# Tuning a minibinder against a DsrE/DsrF-like protein

The target was a DsrE/DsrF-like family protein from Thermodesulfobacteriales. Its binding site was a largely helical surface, with hydrophobic patches bordered by polar and charged residues.

Target sequence: MALKLLLHVPDAARYKVALNMGINFLKTRKEGETLTARVLVNAQGITVLLEDDSQADEKRKLFMELGGEIYFCENAMKAFDVPKEKVPAGCFTVPAGIRALVEWQEEGFRYVRA

Starting minibinder, 68 residues: MENLEEMTIEELKELLIKMMYELDEKFAEMVANGFDGALFKEFAELLEKFEKVLEVREEKKAEAAAAQ

Backbone model:
């Protein structure tokens, strides 16, 4: 059985909650299951990249260690003046986050607005 | 027709934030209506306009940096 979770973070205040949701989801993996989890950060949510938040850093690393993927919207980074160098190692970017949200749902991801 | 080249970097930022709200509203409409092709085209056209505004702002920022 394959389950695909897409967690949308348009608000910086929800970033850690979204990471916790992804962590909890990935920890429910049963034998023979494939679980995929993506976090997509856009809009005002992109400002997490400018924050010095050790709890968020620890949750990000754990989520990634469990196989989770985090994507940051390049358009949002430009609009909020966030340098590309702020993207943590191992994370990804997409040109237009809201387009990715549409396309990934067509690929079978179940959408959750965190 | 407003000329984007005459807008300041801060005015363009405010416009981009407003357009992000409009894109979110269109996205929510697509979720409600099942992502049909006509609605997706409207969304893609709005996104293209947003990206043109963003491009103009990035050019202005580069011009301001080069004028140092």
């Amino acid at each position: 059985m394959a389950l695909k979770l897409l967690l949308h973070v348009p608000d910086a205040a929800r970033y850690k909650v979204a990471l916790n949701m992804g962590i909890n989801f990935l920890k429910t993996r049963k034998e023979g299951e494939t679980l995929t989890a993506r976090v997509l950060v856009n809009a005002q949510g992109i400002t997490v990249l400018l924050e010095d938040d050790s709890q968020a850093d620890e949750k990000r690393k754990l989520f990634m260690e469990l196989g989770g993927e985090i994507y940051f919207c390049e358009n949002a980074m430009k609009a909020f003046d966030v340098p590309k160098e702020k993207v943590p190692a191992g994370c990804f970017t997409v040109p237009a986050g809201i387009r990715a949200l549409v396309e990934w749902q067509e690929e079978g991801f179940r959408y959750v607005r965190a | 027709m407003e000329n984007l080249e005459e807008m300041t970097i801060e005015e363009l930022k405010e416009l981009l934030i407003k357009m992000m709200y409009e894109l979110d509203e269109k996205f929510a409409e697509m979720v409600a209506n099942g992502f049909d092709g006509a609605l997706f085209k409207e969304f893609a056209e709005l996104l293209e306009k947003f990206e043109k505004v963003l491009e103009v702002r990035e050019e202005k920022k580069a011009e301001a940096a080069a004028a140092q």

All structures here were computed, and every verdict on binding is a prediction from a modeled interface, not a measurement.

At the start, binder F27, F35 and F43 covered the patch around target I98 and V102, while binder L16, I17, M20 and L54 covered the one around target A79 and F80. Binder K13, R57 and K61 formed salt bridges with target D81. Each candidate was built from the best design so far, the incumbent, and compared with it.

## 1. D24W and L54N

Combining D24W in helix 1 with L54N in helix 2 was predicted to be severely damaging. Binder D24 had formed a salt bridge with target R113, and L54 had rested against target N75, K78 and A79. The candidate could not be placed reliably on the target, so neither the bulky tryptophan nor the polar asparagine could be singled out.

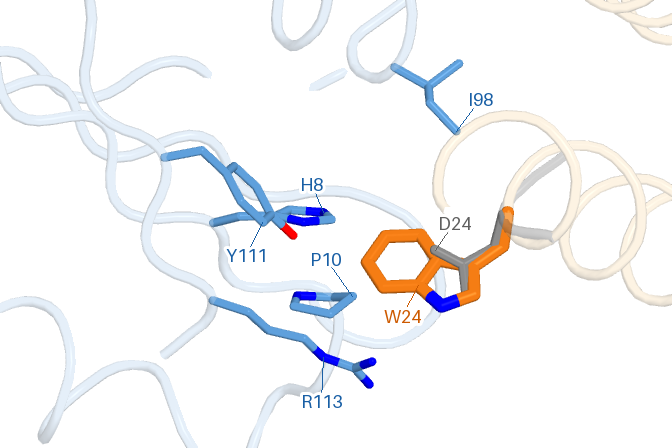
D24W near target H8, P10, I98, Y111 and R113, with the old side chain gray, the new one orange and target residues blue. Only one of the repeated predictions is pictured each time, with dashes for its possible hydrogen bonds; the text goes by what most predictions agree on, which may be fewer bonds.

## 2. D24E and F40K

D24E, together with F40K in helix 2, was predicted to be advantageous. The longer glutamate traded the salt bridge to target R113 for a hydrogen bond to N42 and packing against A43. Binder F40 had only grazed target V102, and lysine found no stable partner in this model. Glutamate's reach may have helped, but the changes were not tested separately. Both entered the new incumbent.

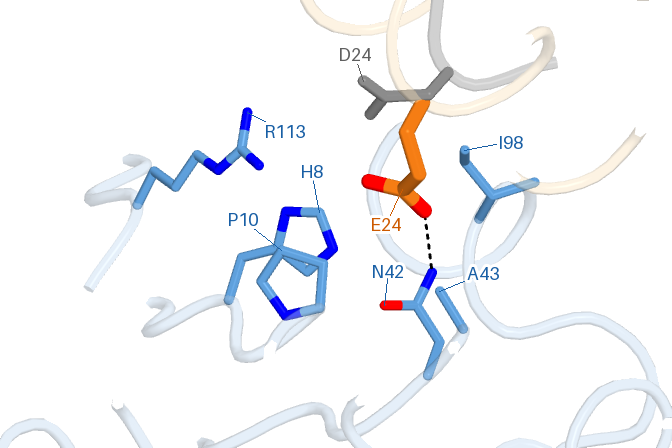
D24E among target residues including N42, A43 and R113.

## 3. E51T and R57Y

The helix 2 pair E51T and R57Y was predicted to be highly damaging. Threonine lost E51's hydrogen bond to target N75. Binder R57 had hydrogen-bonded to the backbone of target K78 and formed a salt bridge with D81, whereas neutral tyrosine offered only a hydrogen bond to D81. Binder L54 also left target A79, and a contact gained between binder F43 and target V102 evidently did not compensate.

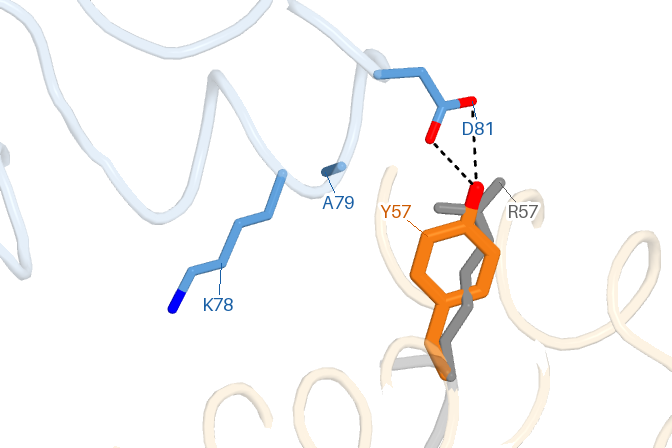
R57Y beside target K78, A79 and D81.

## 4. K61Y

For K61Y, late in helix 2, the prediction was damaging. Tyrosine lay against target D81 and hydrogen-bonded to it, but lysine's salt bridge was gone. This suggested that the carboxylate was better served by a positive charge than by a neutral donor.

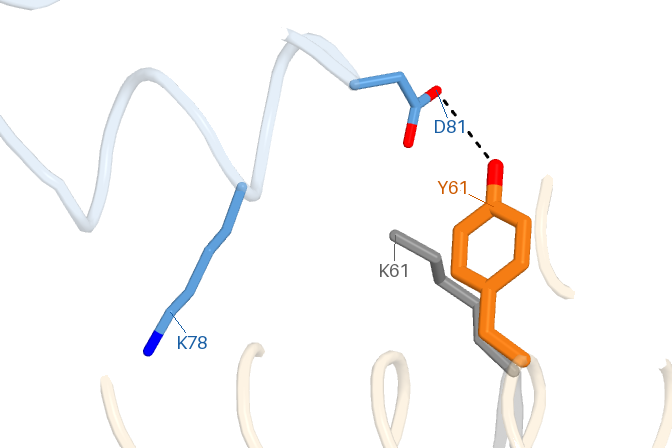
K61Y with target K78 and D81.

## 5. A44F

A44F in helix 2 was predicted to be advantageous and was carried forward. Alanine had made no lasting contact, while phenylalanine reached target R99. Although charged, arginine offers an aliphatic stem and a flat tip, either of which can support an aromatic ring.

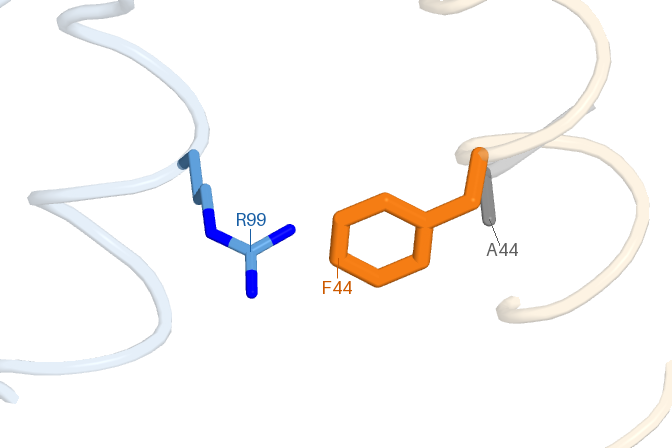
A44F next to target R99.

## 6. A28E

The helix 1 change A28E was predicted to be tolerated, with no clear gain or loss. Alanine had just brushed target R113, and glutamate added both packing and a salt bridge. The cost of removing water from the charges may have offset their attraction. The incumbent kept A28.

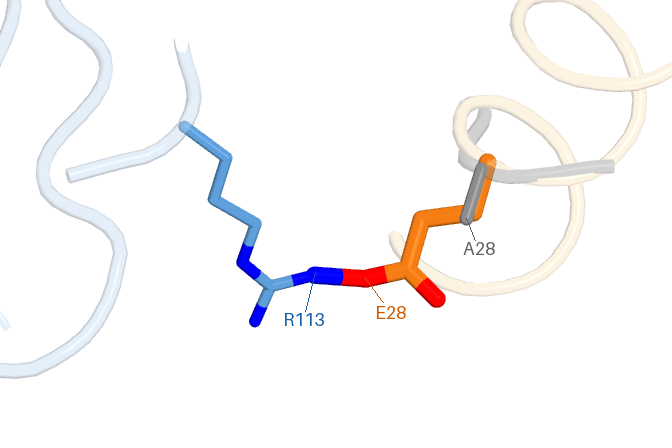
A28E alongside target R113.

## 7. E51N and R57A

Together, E51N and R57A were predicted to be severely damaging. The hydrogen bond from binder position 51 to target N75 faded to a marginal contact, and alanine lost arginine's links to target K78 and D81. Binder K61 took over the K78 backbone bond, but L16 and L54 both lost target A79. The share owed to each change remained unclear.

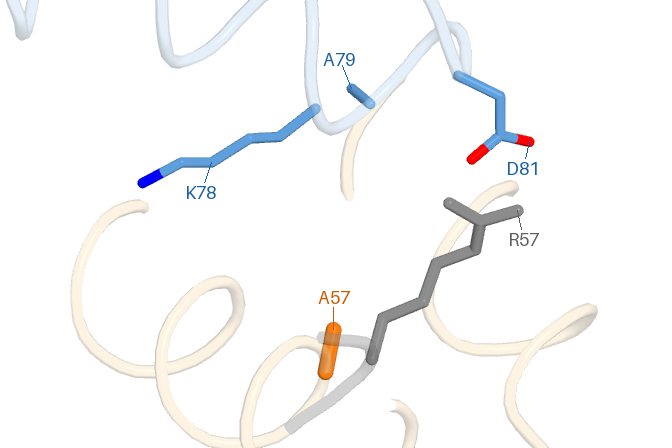
R57A near target K78, A79 and D81.

## 8. M20S

A damaging effect was predicted for M20S in helix 1. Methionine had nestled among target A43, A76 and F80, whereas serine scarcely reached F80. The short, polar side chain probably left this nonpolar space unfilled.

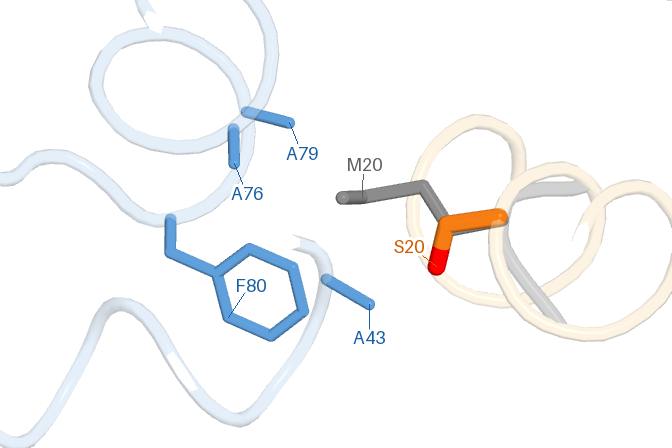
M20S among target A43, A76, A79 and F80.

## 9. F43Y

Adding a hydroxyl in helix 2 through F43Y was predicted to be damaging. Both rings leaned on target I98, so the contacts did not explain the result. The extra bulk or polarity may have been awkward beside a hydrophobic surface.

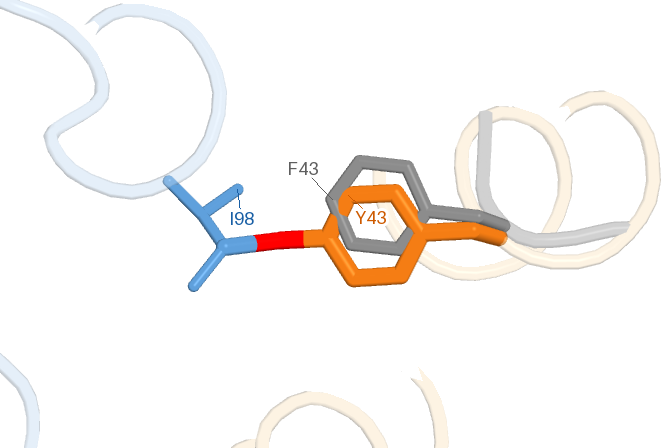
F43Y beside target I98.

## 10. R57M

R57M alone was predicted to be strongly damaging. Methionine only skimmed target K78 and A79, replacing neither the backbone hydrogen bond nor the D81 salt bridge. Binder L16 and L54 also lost target A79, and binder E51 lost its bond to target N75. Arginine therefore seemed to hold this whole region in position.

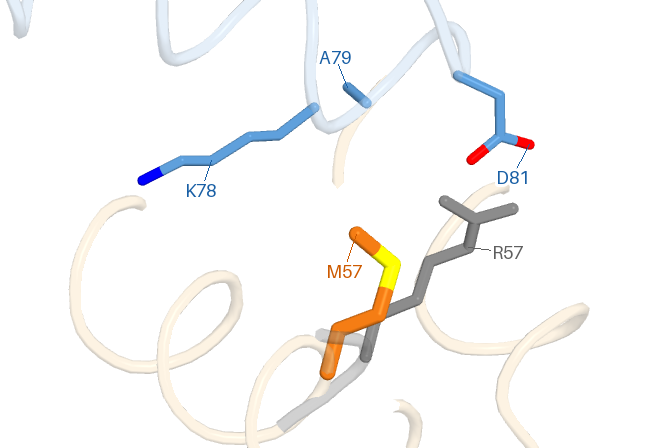
R57M with target K78, A79 and D81.

## 11. L23N and L54H

Pairing L23N in helix 1 with L54H was predicted to be highly damaging. Binder L23 had lightly touched target I98, while L54 had fitted against target N75, K78 and A79. No dependable binding arrangement emerged. Losing L54's packing was a plausible cause, though L23N could also have contributed.

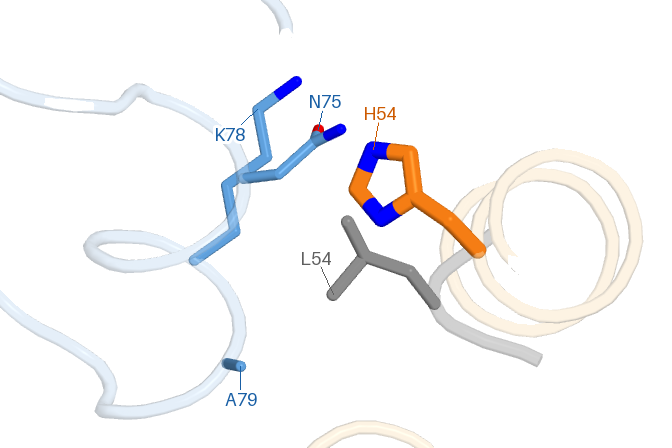
L54H near target N75, K78 and A79.

## 12. L23R

L23R was predicted to be damaging. Arginine made fuller contact with target I98 than leucine had, but binder L54 slipped off target A79. Accommodating a long, charged side chain near the hydrophobic patch may have shifted the binder.

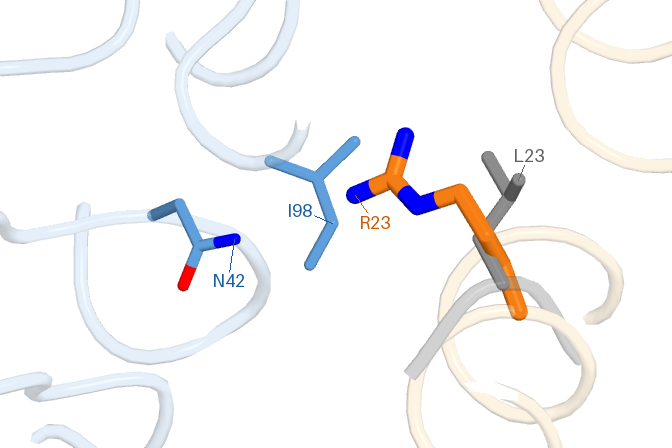
L23R alongside target N42 and I98.

## 13. F44L

F44L was predicted to be tolerated, leaving the candidate about level with the incumbent. Leucine made only glancing contact with target R99, where phenylalanine had packed. The earlier gain over alanine may thus have reflected hydrophobic bulk more than a specific ring interaction. F44 was retained.

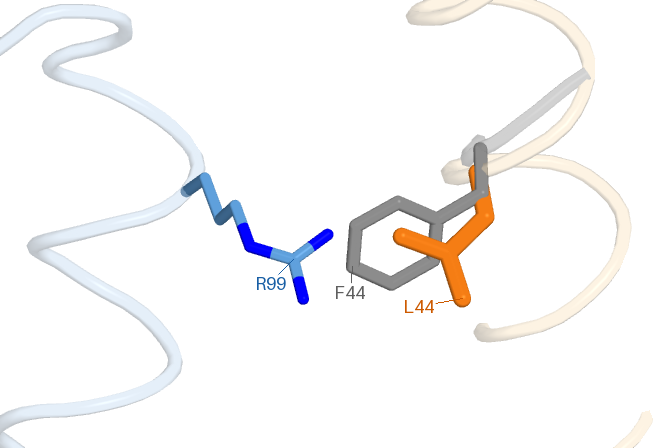
F44L next to target R99.

## 14. L47K

In helix 2, L47K was predicted to be damaging. Faint contacts with target I98 and R99 became faint contacts with A96 and R99. Binder E24 gained packing against target P10, but binder F44 lost R99. Placing lysine near that positively charged arginine may have disturbed the local fit.

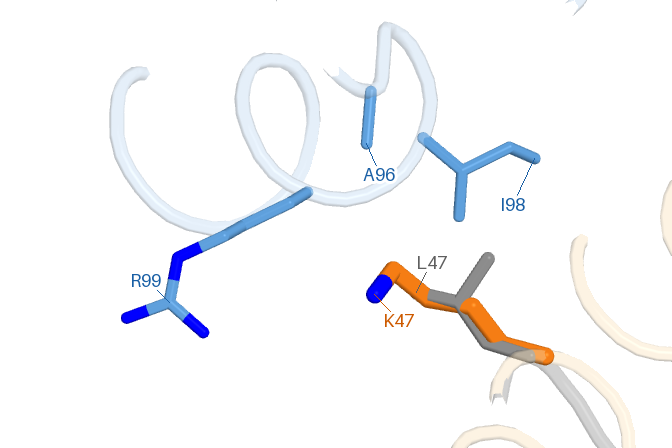
L47K among target A96, I98 and R99.

## 15. F43P and L54D

The prediction for F43P with L54D was severely damaging. Binder F43 had covered target I98, and L54 the surface at target N75, K78 and A79, but their replacements yielded no trustworthy complex. Proline can disrupt a helix and aspartate is costly to bury, so either or both could have been responsible.

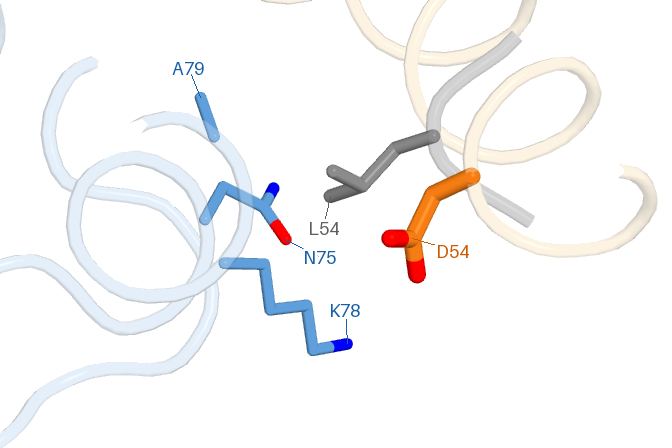
L54D beside target N75, K78 and A79.

## 16. F43L

F43L was predicted to be strongly advantageous, and the candidate became the incumbent. Leucine preserved the contact with target I98, while neighboring binder F44 gained packing against target V102. The smaller side chain may have let helix 2 settle more snugly on the patch.

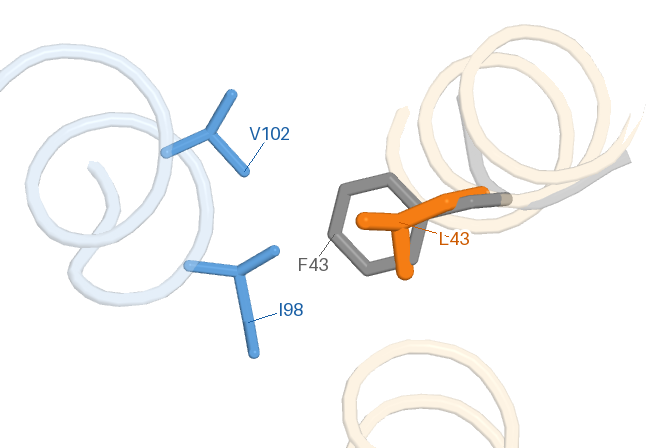
F43L with target I98 and V102.

## The resulting design

The best design overall was candidate 16, carrying D24E, F40K, F43L and A44F. It was predicted to bind far better than the starting design. In its confidently modeled interface, binder K40 formed a salt bridge with target E106, a pairing not seen when the lysine was introduced.

Final sequence: MENLEEMTIEELKELLIKMMYELEEKFAEMVANGFDGALKKELFELLEKFEKVLEVREEKKAEAAAAQ

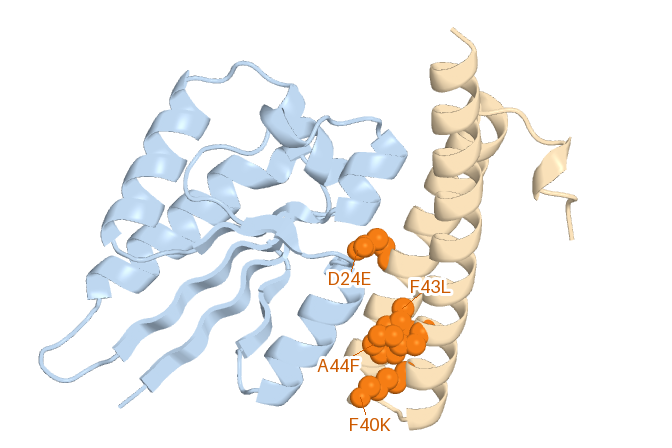
The final complex, with the target pale blue, the binder pale orange and side chains that differ from the start as orange spheres.

## What this target wants from a binder

The predictions favored positive charge facing target D81, supplied by binder K13, R57 and K61. Arginine at 57, which also bonded to the target K78 backbone, appeared especially important, since every candidate lacking it fared much worse.

Nearby, they favored nonpolar packing: binder M20 against target A43, A76 and F80, and probably L54 against target N75, K78 and A79. The evidence for binder L54, and for E51's hydrogen bond to target N75, was less direct because both were changed only in pairs.

Around target I98, R99 and V102, the preferred binder residues were leucine at 43 and a sizable hydrophobic side chain, phenylalanine or leucine, at 44. Binder F27 and F35 also covered this region but were never varied. Binder E24 and K40, facing target N42 and E106, were favored as a pair.

The predictions argued against neutral replacements at binder positions 57 and 61, a small polar residue at 20, tyrosine at 43, and positive charge at 23 or 47.